# Substitutions in a minibinder against an archaeal UspA-related protein

The target was the universal stress protein UspA related nucleotide-binding protein from Archaea.

Target sequence: MHLLLCLGPGEPAVDAFDSAVERATEADDDVTVAVFGDSEDRERLTAHARDRLEGVDVPAELRELESDPASRLVELAEEEGVDRIVLSGGERSPLGKIQLSRVAEFVLLNATTTVTLIR

Starting binder sequence: GNPIYEVITIPPPPPPPKKSGKHTYKQILKYTEVDKDGNEKTYFKRAKSTYTYKYDKKTGKYTGLSLDIEELEIITVDELQ

Computed backbone of the complex, before any changes:
């Protein structure tokens, strides 16, 4: 498969990304990484992504998204023809709801692609 | 072993009706637990998904979209048929 791995700020998002890279490597999937956040976050996250991808034996590309990350993720998924969009999230609330970030909610509502959440 | 993370697979939702309001649908979500050694265990749950929106017939656009996904019961292989 070809995966779009989404990497935004926050420790849960970084942990999910690391898990997704390991999982993609084991499945021999192709990977596009999209990094988003403010400029300081993107610099840090891009460095993290490059470090994680340097040691993997799968085709991987890295993209930075400077503005409107939710719309840009949907556009990039379409342009690259990805099979799945991978995001962090999905923790269960006390009311039995799946917790969705604003980005995850937008992607679920607007993408034509299967979405996976790593929690 | 004990899982260290879980993957939820969510299929693309059906298109919302071309009428403002709430739309509720049921779906089946796939869950994959992964342990530290990479072993996987898969199970399924029903989910009740609700989105609320306005639909503009002139532009064909949806605005004010929100999505709420409520997990329901674990389902068995027989119920997947």

All structures and binding effects described here were predicted by computation, not measured in a laboratory.

## 1. Thr9→His and Ile69→Asn

For binder substitutions Thr9→His and Ile69→Asn, the predicted effect on binding was strongly unfavorable. Thr9, on the binder's first strand, had rested against target Thr116. Ile69, on the fourth, had met target Ile98 through both packing and a backbone hydrogen bond. The mutant could not be placed reliably on the target and was dropped. Polar asparagine may suit Ile98 poorly, but either substitution could have been responsible.

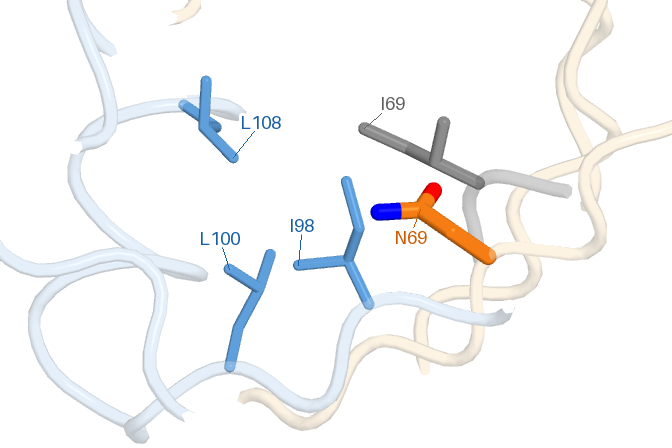
Ile69→Asn, with the old side chain in gray, the new one in orange, and target Ile98, Leu100 and Leu108 in blue. Each close-up shows one of several predicted models, with close polar atoms joined by dashes; the description keeps to bonds found in a majority of the models.

## 2. Thr32→Ile

For the Thr32→Ile mutant, predicted affinity held steady. Threonine and isoleucine alike only grazed target Arg23 from the binder's second strand, so the more hydrophobic side chain apparently had little to bury. Binder Thr9 and Pro12 lost some packing without evident cost. The starting design remained the running best.

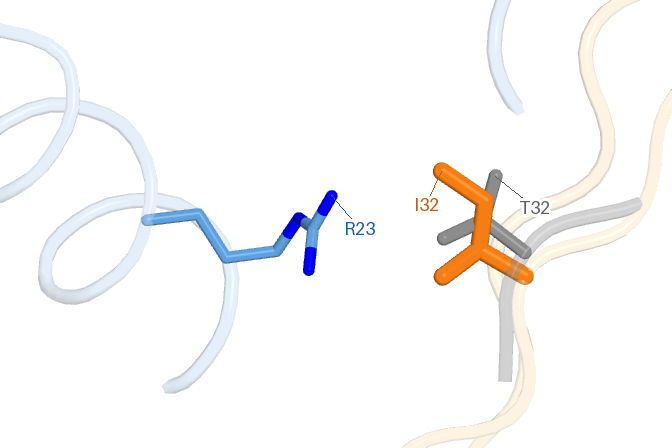
Thr32→Ile beside target Arg23.

## 3. Pro12→Thr and Tyr31→Trp

Relative to the running best, Pro12→Thr with Tyr31→Trp weakened the modelled association. The binder's loop proline had lain against target Thr112, Thr113 and Thr114, whereas threonine only brushed Thr112. Trp31 packed against target Ile98 and Arg119, which tyrosine had scarcely reached, but binder Ile8 and Thr9 lost packing. A looser loop may have outweighed the larger ring's gains, though the two effects were not separated. Neither substitution was kept.

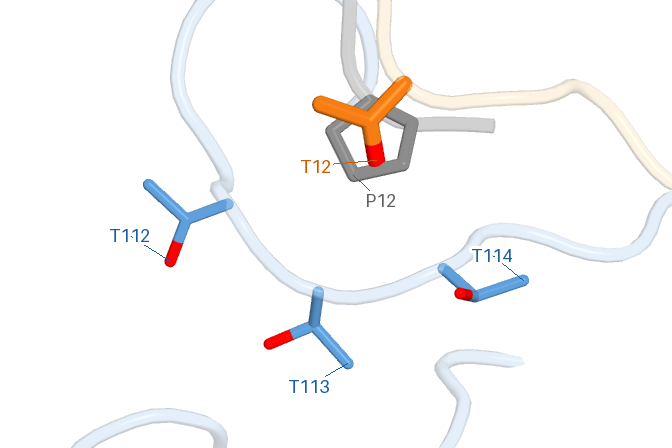
Pro12→Thr with target Thr112, Thr113 and Thr114.

## 4. Val7→Glu and Gly64→Pro

The binder bearing Val7→Glu and Gly64→Pro was predicted to stick to the target better than the running best. On the fourth strand, Gly64 had made no lasting contact. Proline packed against target Glu105, Phe106 and Leu109, and its backbone hydrogen-bonded to Arg102. Glu7 kept valine's packing on target Thr116 but not on Arg23.

Binder Tyr53 and Tyr62 also settled onto target Leu109, and binder Thr9 exchanged its packing against target Thr116 for a hydrogen bond. Proline's ring plausibly supplied nonpolar surface and a stiffer backbone, although this mutant did not isolate its contribution. Both substitutions were carried forward.

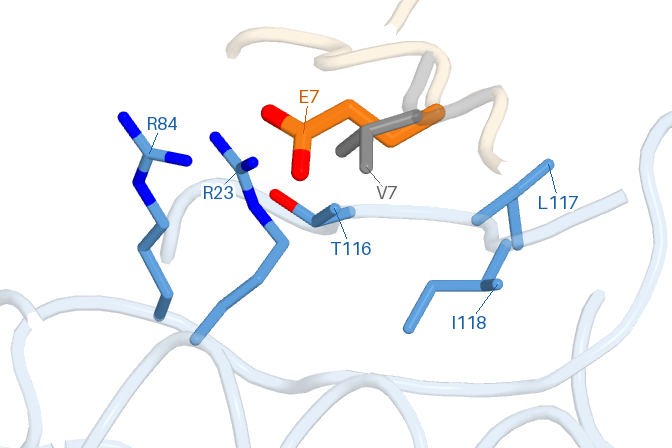
Val7→Glu with target Arg23, Arg84, Thr116, Leu117 and Ile118.

## 5. Tyr62→Thr and Asp68→Glu

For Tyr62→Thr with Asp68→Glu, the computed binding verdict was neutral. Binder Tyr62, on the fourth strand, had packed against target Leu109 and Asn110, with a backbone hydrogen bond to the latter. Threonine held neither residue. Glu68 preserved aspartate's charge, packing and salt bridge with target Lys97. New contacts, including those of binder Leu67 with target Glu105 and Leu109, may have offset the loss. The pair was not adopted.

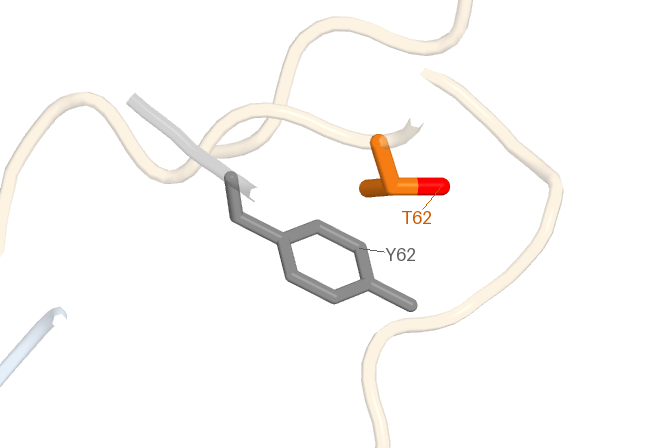
Tyr62→Thr, with the old binder laid onto the new pose and no target residue close enough to draw.

## 6. Glu33→Val

Predicted affinity stayed about level for the Glu33→Val mutant. This second-strand position had no persistent contact with the target before or after, which probably explains why removing its charge mattered little. Binder Glu7 gained packing against target Ile118, but the running best was unchanged.

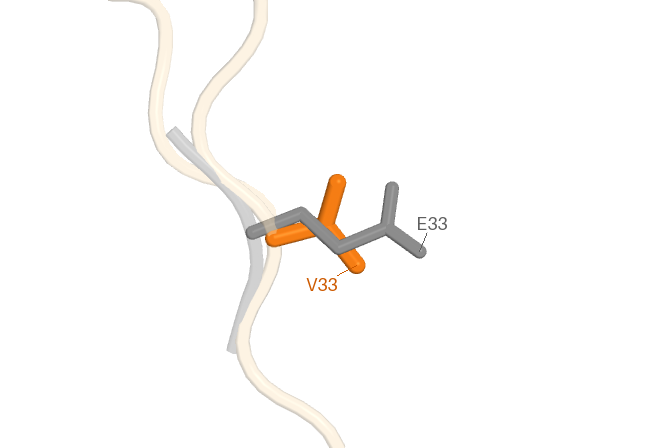
Glu33→Val, with no target residue near enough to show.

## 7. Glu7→Gly and Leu67→Met

Compared with the running best, Glu7→Gly and Leu67→Met did not appreciably alter the predicted association. Glycine gave up the packing on target Thr116 and only skimmed Leu117 and Ile118. On the fourth strand, flexible, nonpolar methionine retained leucine's contacts with target Leu100, Glu105 and Leu108 and also reached Leu109. The effects could have been small or could have cancelled. Neither substitution was retained.

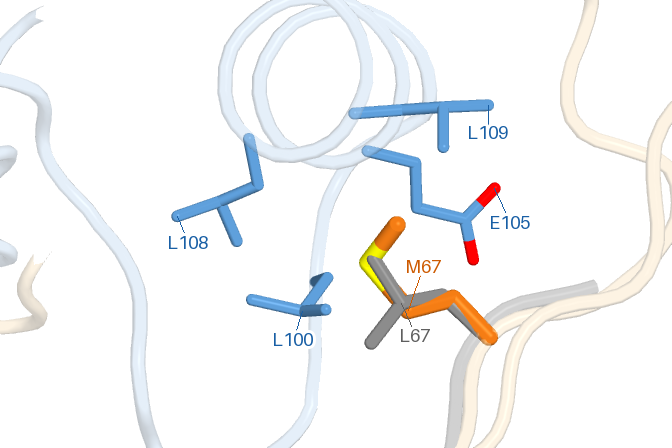
Leu67→Met with target Leu100, Glu105, Leu108 and Leu109.

## 8. Tyr5→Asp and Tyr62→Phe

With Tyr5→Asp and Tyr62→Phe, the binder was expected to hold the target less well than the running best. Tyr5 had spread from the first strand across target Ser19, Arg23 and Ile118, while the short aspartate offered only a hydrogen bond to Ser19. Phe62 lost tyrosine's hold on target Leu109 and Asn110. Both sites gave up packing, so neither could be blamed alone, and the mutant was discarded.

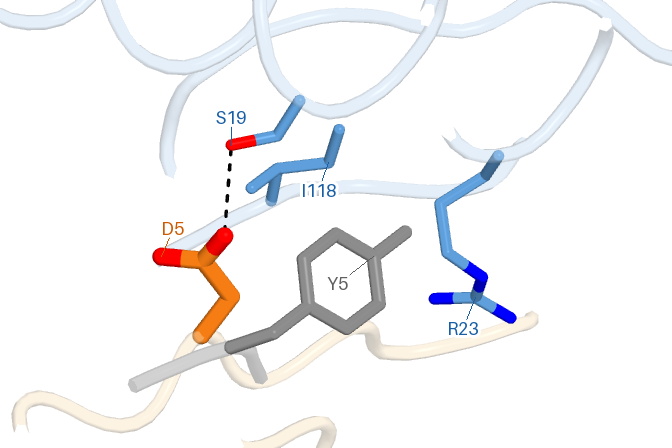
Tyr5→Asp with target Ser19, Arg23 and Ile118.

## 9. Glu6→Gln and Leu67→Met

The predicted verdict on Glu6→Gln with Leu67→Met was neutral. Uncharged glutamine lost the first strand's salt bridge to target Arg119 but kept the packing and backbone hydrogen bond there. Met67 again added target Leu109, and binder Lys45 no longer sat near the like-charged target Arg92. The salt bridge appeared dispensable, at least alongside these changes. The running best stood.

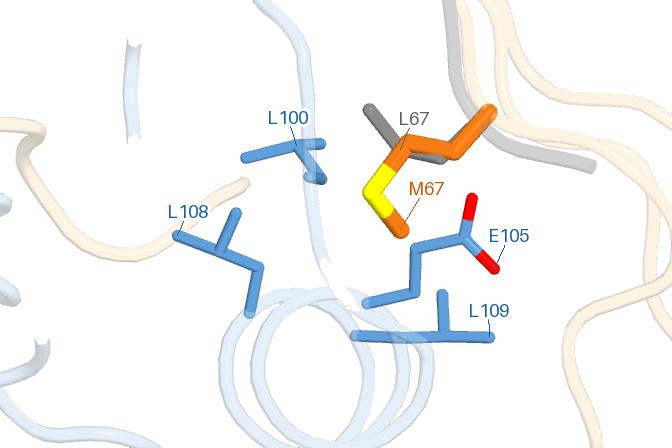
Leu67→Met among target Leu100, Glu105, Leu108 and Leu109.

## 10. Glu7→Thr

For the Glu7→Thr mutant, computed affinity was essentially unchanged. Threonine, whose branched shape suits strands, packed against target Ile118 as well as Thr116, while neighboring binder Glu6 lost its salt bridge to target Arg119. Position 7 therefore did not seem to need a negative charge in this design. Glu7 stayed.

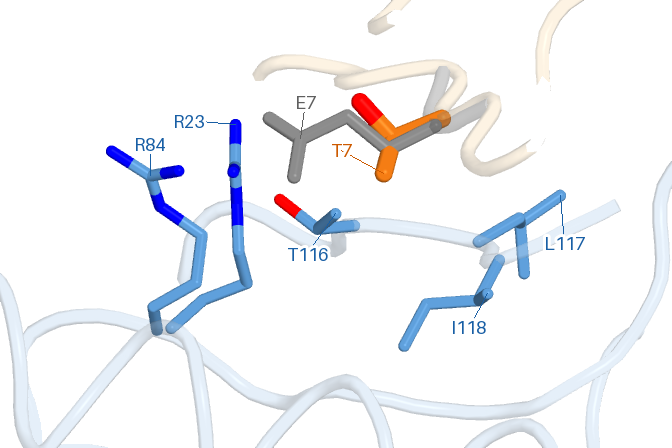
Glu7→Thr with target Arg23, Arg84, Thr116, Leu117 and Ile118.

## 11. Ile8→Leu

Against the running best, Ile8→Leu weakened the predicted association. The backbone hydrogen bond to target Leu117 survived, but the side chain moved from target Gly90 and Arg119 to Ile98 and Leu117. Binder Pro12 also lost its packing on target Thr113 and Thr114, as did binder Tyr62 on target Leu109. Since the two side chains are the same size, isoleucine's branching next to the backbone probably seated the first strand better. Ile8 was retained.

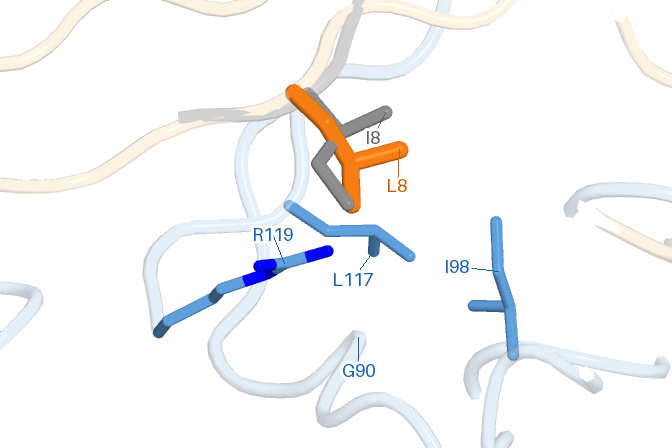
Ile8→Leu with target Gly90, Ile98, Leu117 and Arg119.

## 12. Glu7→Leu

The binder carrying Glu7→Leu was predicted to stick worse than the running best. Leucine packed against target Ile98 and Leu117 instead of Thr116. On either side, binder Glu6 and Ile8 lost their backbone hydrogen bonds to target Arg119 and Leu117, and binder Thr9 lost its bond to target Thr116. Accommodating the bulky hydrophobic group seemed to disturb the strand pairing, and the substitution was rejected.

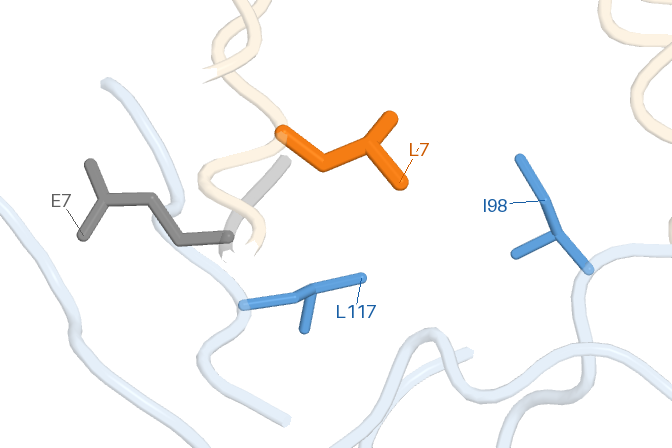
Glu7→Leu with target Ile98 and Leu117, the old binder overlaid on the new pose.

## 13. Pro13→Lys

For Pro13→Lys, the modelled binding verdict was favorable. This loop proline had made only glancing contact with target Leu108 and Ala111. Lysine hydrogen-bonded to the backbone of target Leu108 and Leu109 and packed against Leu109. Its long hydrocarbon stem and terminal amine likely suited a site offering both nonpolar surface and backbone carbonyls. Although binder Pro12 lost its packing on target Thr112, this mutant became the running best, with Lys13 joining Glu7 and Pro64.

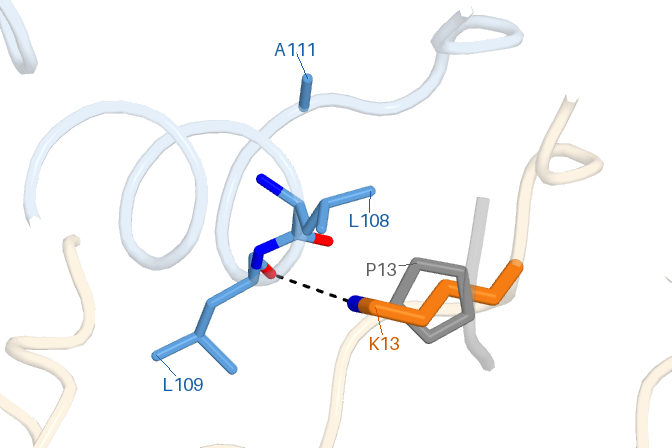
Pro13→Lys with target Leu108, Leu109 and Ala111.

## 14. Tyr51→His and Leu67→Trp

Predicted affinity declined for the mutant with Tyr51→His and Leu67→Trp. Tyr51, on the binder's third strand, had covered target Leu108 and Leu109, whereas the smaller, more polar histidine reached only Leu109. Trp67 kept leucine's partners and added target Leu109. Poorer coverage of Leu108 or crowding by tryptophan could have been the cause, but the contacts did not settle which. The pair was set aside.

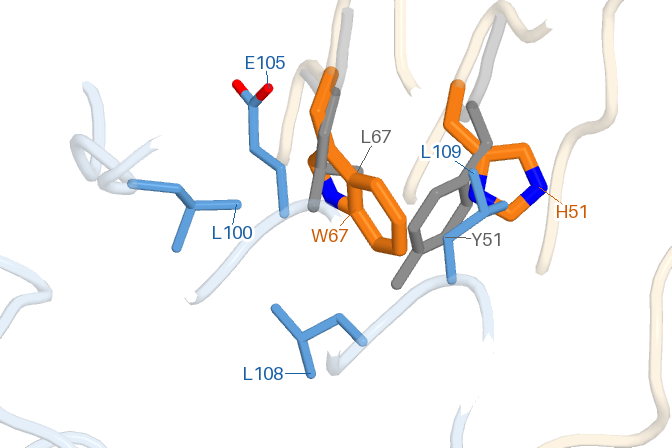
Leu67→Trp and Tyr51→His with target Leu100, Glu105, Leu108 and Leu109.

## 15. Pro64→Gln

Relative to the running best, Pro64→Gln greatly weakened the computed association. Glutamine kept neither proline's backbone hydrogen bond to target Arg102 nor its packing against Glu105, Phe106 and Leu109. The binder shifted on the target, and its Tyr62 lost the hydrogen bond to target Asn110. Glycine had also failed to engage here, suggesting that proline's compact, rigid ring anchored the region. Pro64 was kept.

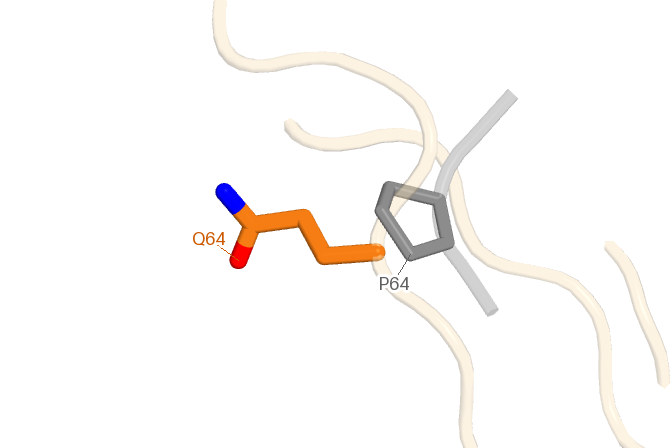
Pro64→Gln, with the old binder superimposed on the new pose and no target residue within drawing range.

## 16. Glu7→Ala and Pro64→Gln

The binder bearing Glu7→Ala and Pro64→Gln was predicted to hold the target far worse than the running best. In that design, Glu7 had formed a salt bridge with target Arg23 and packed against Thr116 and Ile118. Alanine merely brushed target Thr116 and Leu117. Gln64 again made no stable contact, and the binder moved. Pro64→Gln had caused a large decline by itself, so any cost of alanine remained unclear. Neither was carried forward.

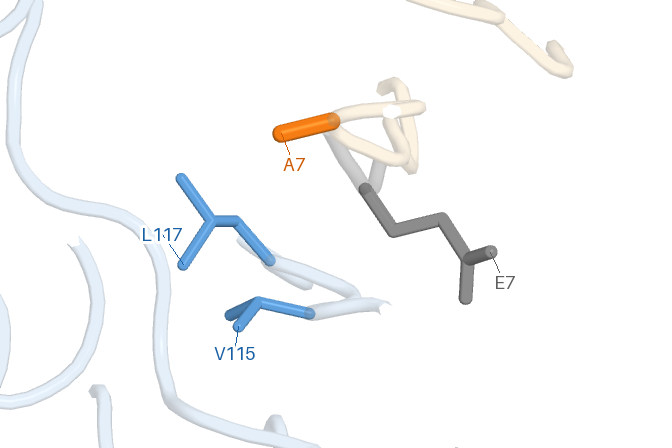
Glu7→Ala with target Val115 and Leu117, the old binder laid onto the new pose.

## 17. Tyr62→Thr

For Tyr62→Thr alone, the predicted binding verdict was unfavorable. Threonine lost the packing on target Leu109 and Asn110 and the backbone hydrogen bond to Asn110. Binder Lys13 gained some packing, while binder Pro12 lost some. The same substitution had been tolerated in mutant 5, alongside Asp68→Glu and before Lys13 was present, so its cost apparently depended on the surrounding sequence. Tyr62 stayed.

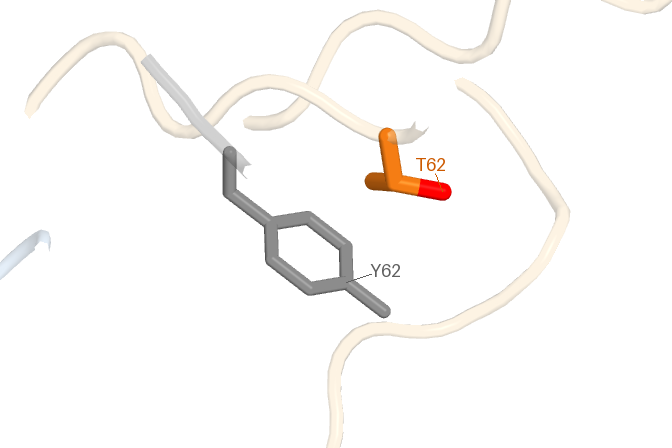
Tyr62→Thr, with the old binder overlaid on the new pose and no target residue near enough to show.

## 18. Lys41→Thr and Tyr62→Trp

For the mutant with Lys41→Thr and Tyr62→Trp, modelled affinity fell sharply. Position 41, on the third strand, made no sustained target contact with either side chain. Trp62 only grazed target Leu109 and lost Asn110, and binder Tyr51, Tyr53 and Pro64 each lost packing nearby. An oversized ring disturbing this cluster was the likelier explanation, though a contribution from Thr41 could not be excluded. The mutant was dropped.

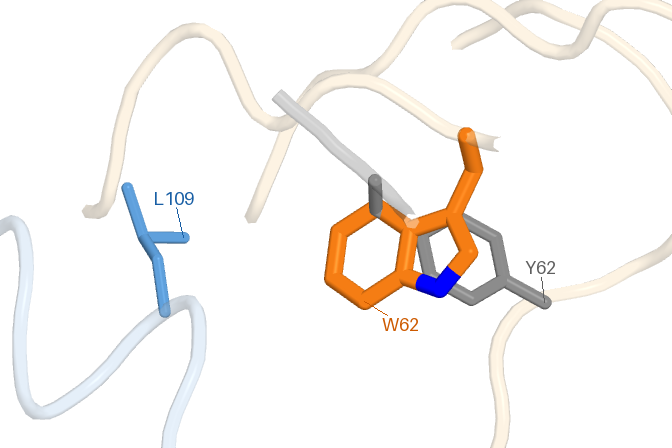
Tyr62→Trp with target Leu109, the old binder superimposed on the new pose.

## 19. Tyr62→Phe

Compared with the running best, Tyr62→Phe weakened the predicted association. Phenylalanine lacks only tyrosine's hydroxyl, yet it lost hold of target Leu109 and Asn110. Binder Tyr51 and Tyr53 also came away from target Leu108 and Leu109, respectively. The hydroxyl may have helped position the ring, but the lost hydrogen bond had come from the binder's backbone, so the contacts did not fully explain the preference. The substitution was not kept.

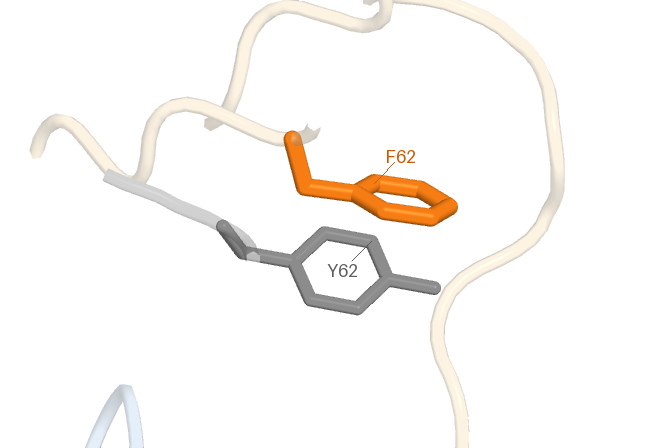
Tyr62→Phe, with the old binder laid onto the new pose and no target residue close enough to draw.

## The overall best design and what the target wants

The overall best was mutant 13, carrying Val7→Glu, Pro13→Lys and Gly64→Pro. It was predicted to bind far better than the starting design, and its interface was modelled with confidence.

Final binder sequence: GNPIYEEITIPPKPPPPKKSGKHTYKQILKYTEVDKDGNEKTYFKRAKSTYTYKYDKKTGKYTPLSLDIEELEIITVDELQ

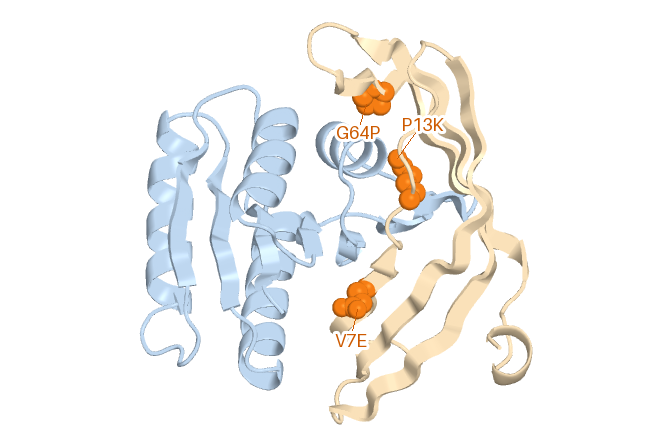
The final complex, with the target in pale blue, the binder in pale orange, and the side chains of binder Glu7, Lys13 and Pro64 as orange spheres.

The predictions favored a first strand whose Glu6, Ile8 and Ile10 paired with the backbone of target Arg119, Leu117 and Val115. Isoleucine was preferred to leucine at binder position 8, while position 7 accepted glutamate or threonine. The rings of binder Tyr5 and Pro12 added packing at either end, although they were replaced only in double mutants.

Around target Leu108 and Leu109, the predictions favored a rigid proline at binder position 64, a lysine able to reach the target backbone at 13, and tyrosine at 62. Binder Tyr51, Tyr53 and Leu67 completed this largely nonpolar patch, and methionine appeared tolerable at 67. Further along, binder Ile69 covered target Ile98, and the acidic binder residues Glu7, Glu40, Asp68 and Glu71 formed salt bridges with target Arg23, Lys97 or Arg92.

The predictions argued against leucine at binder position 7 or 8, glutamine at 64, and threonine or phenylalanine at 62 in the final design. Mutants containing Asn69 or a new tryptophan also fared worse, though always with a second substitution. Extra packing alone was no guarantee of improvement: the favored designs added contacts while preserving both the strand pairing and the cluster around target Leu109.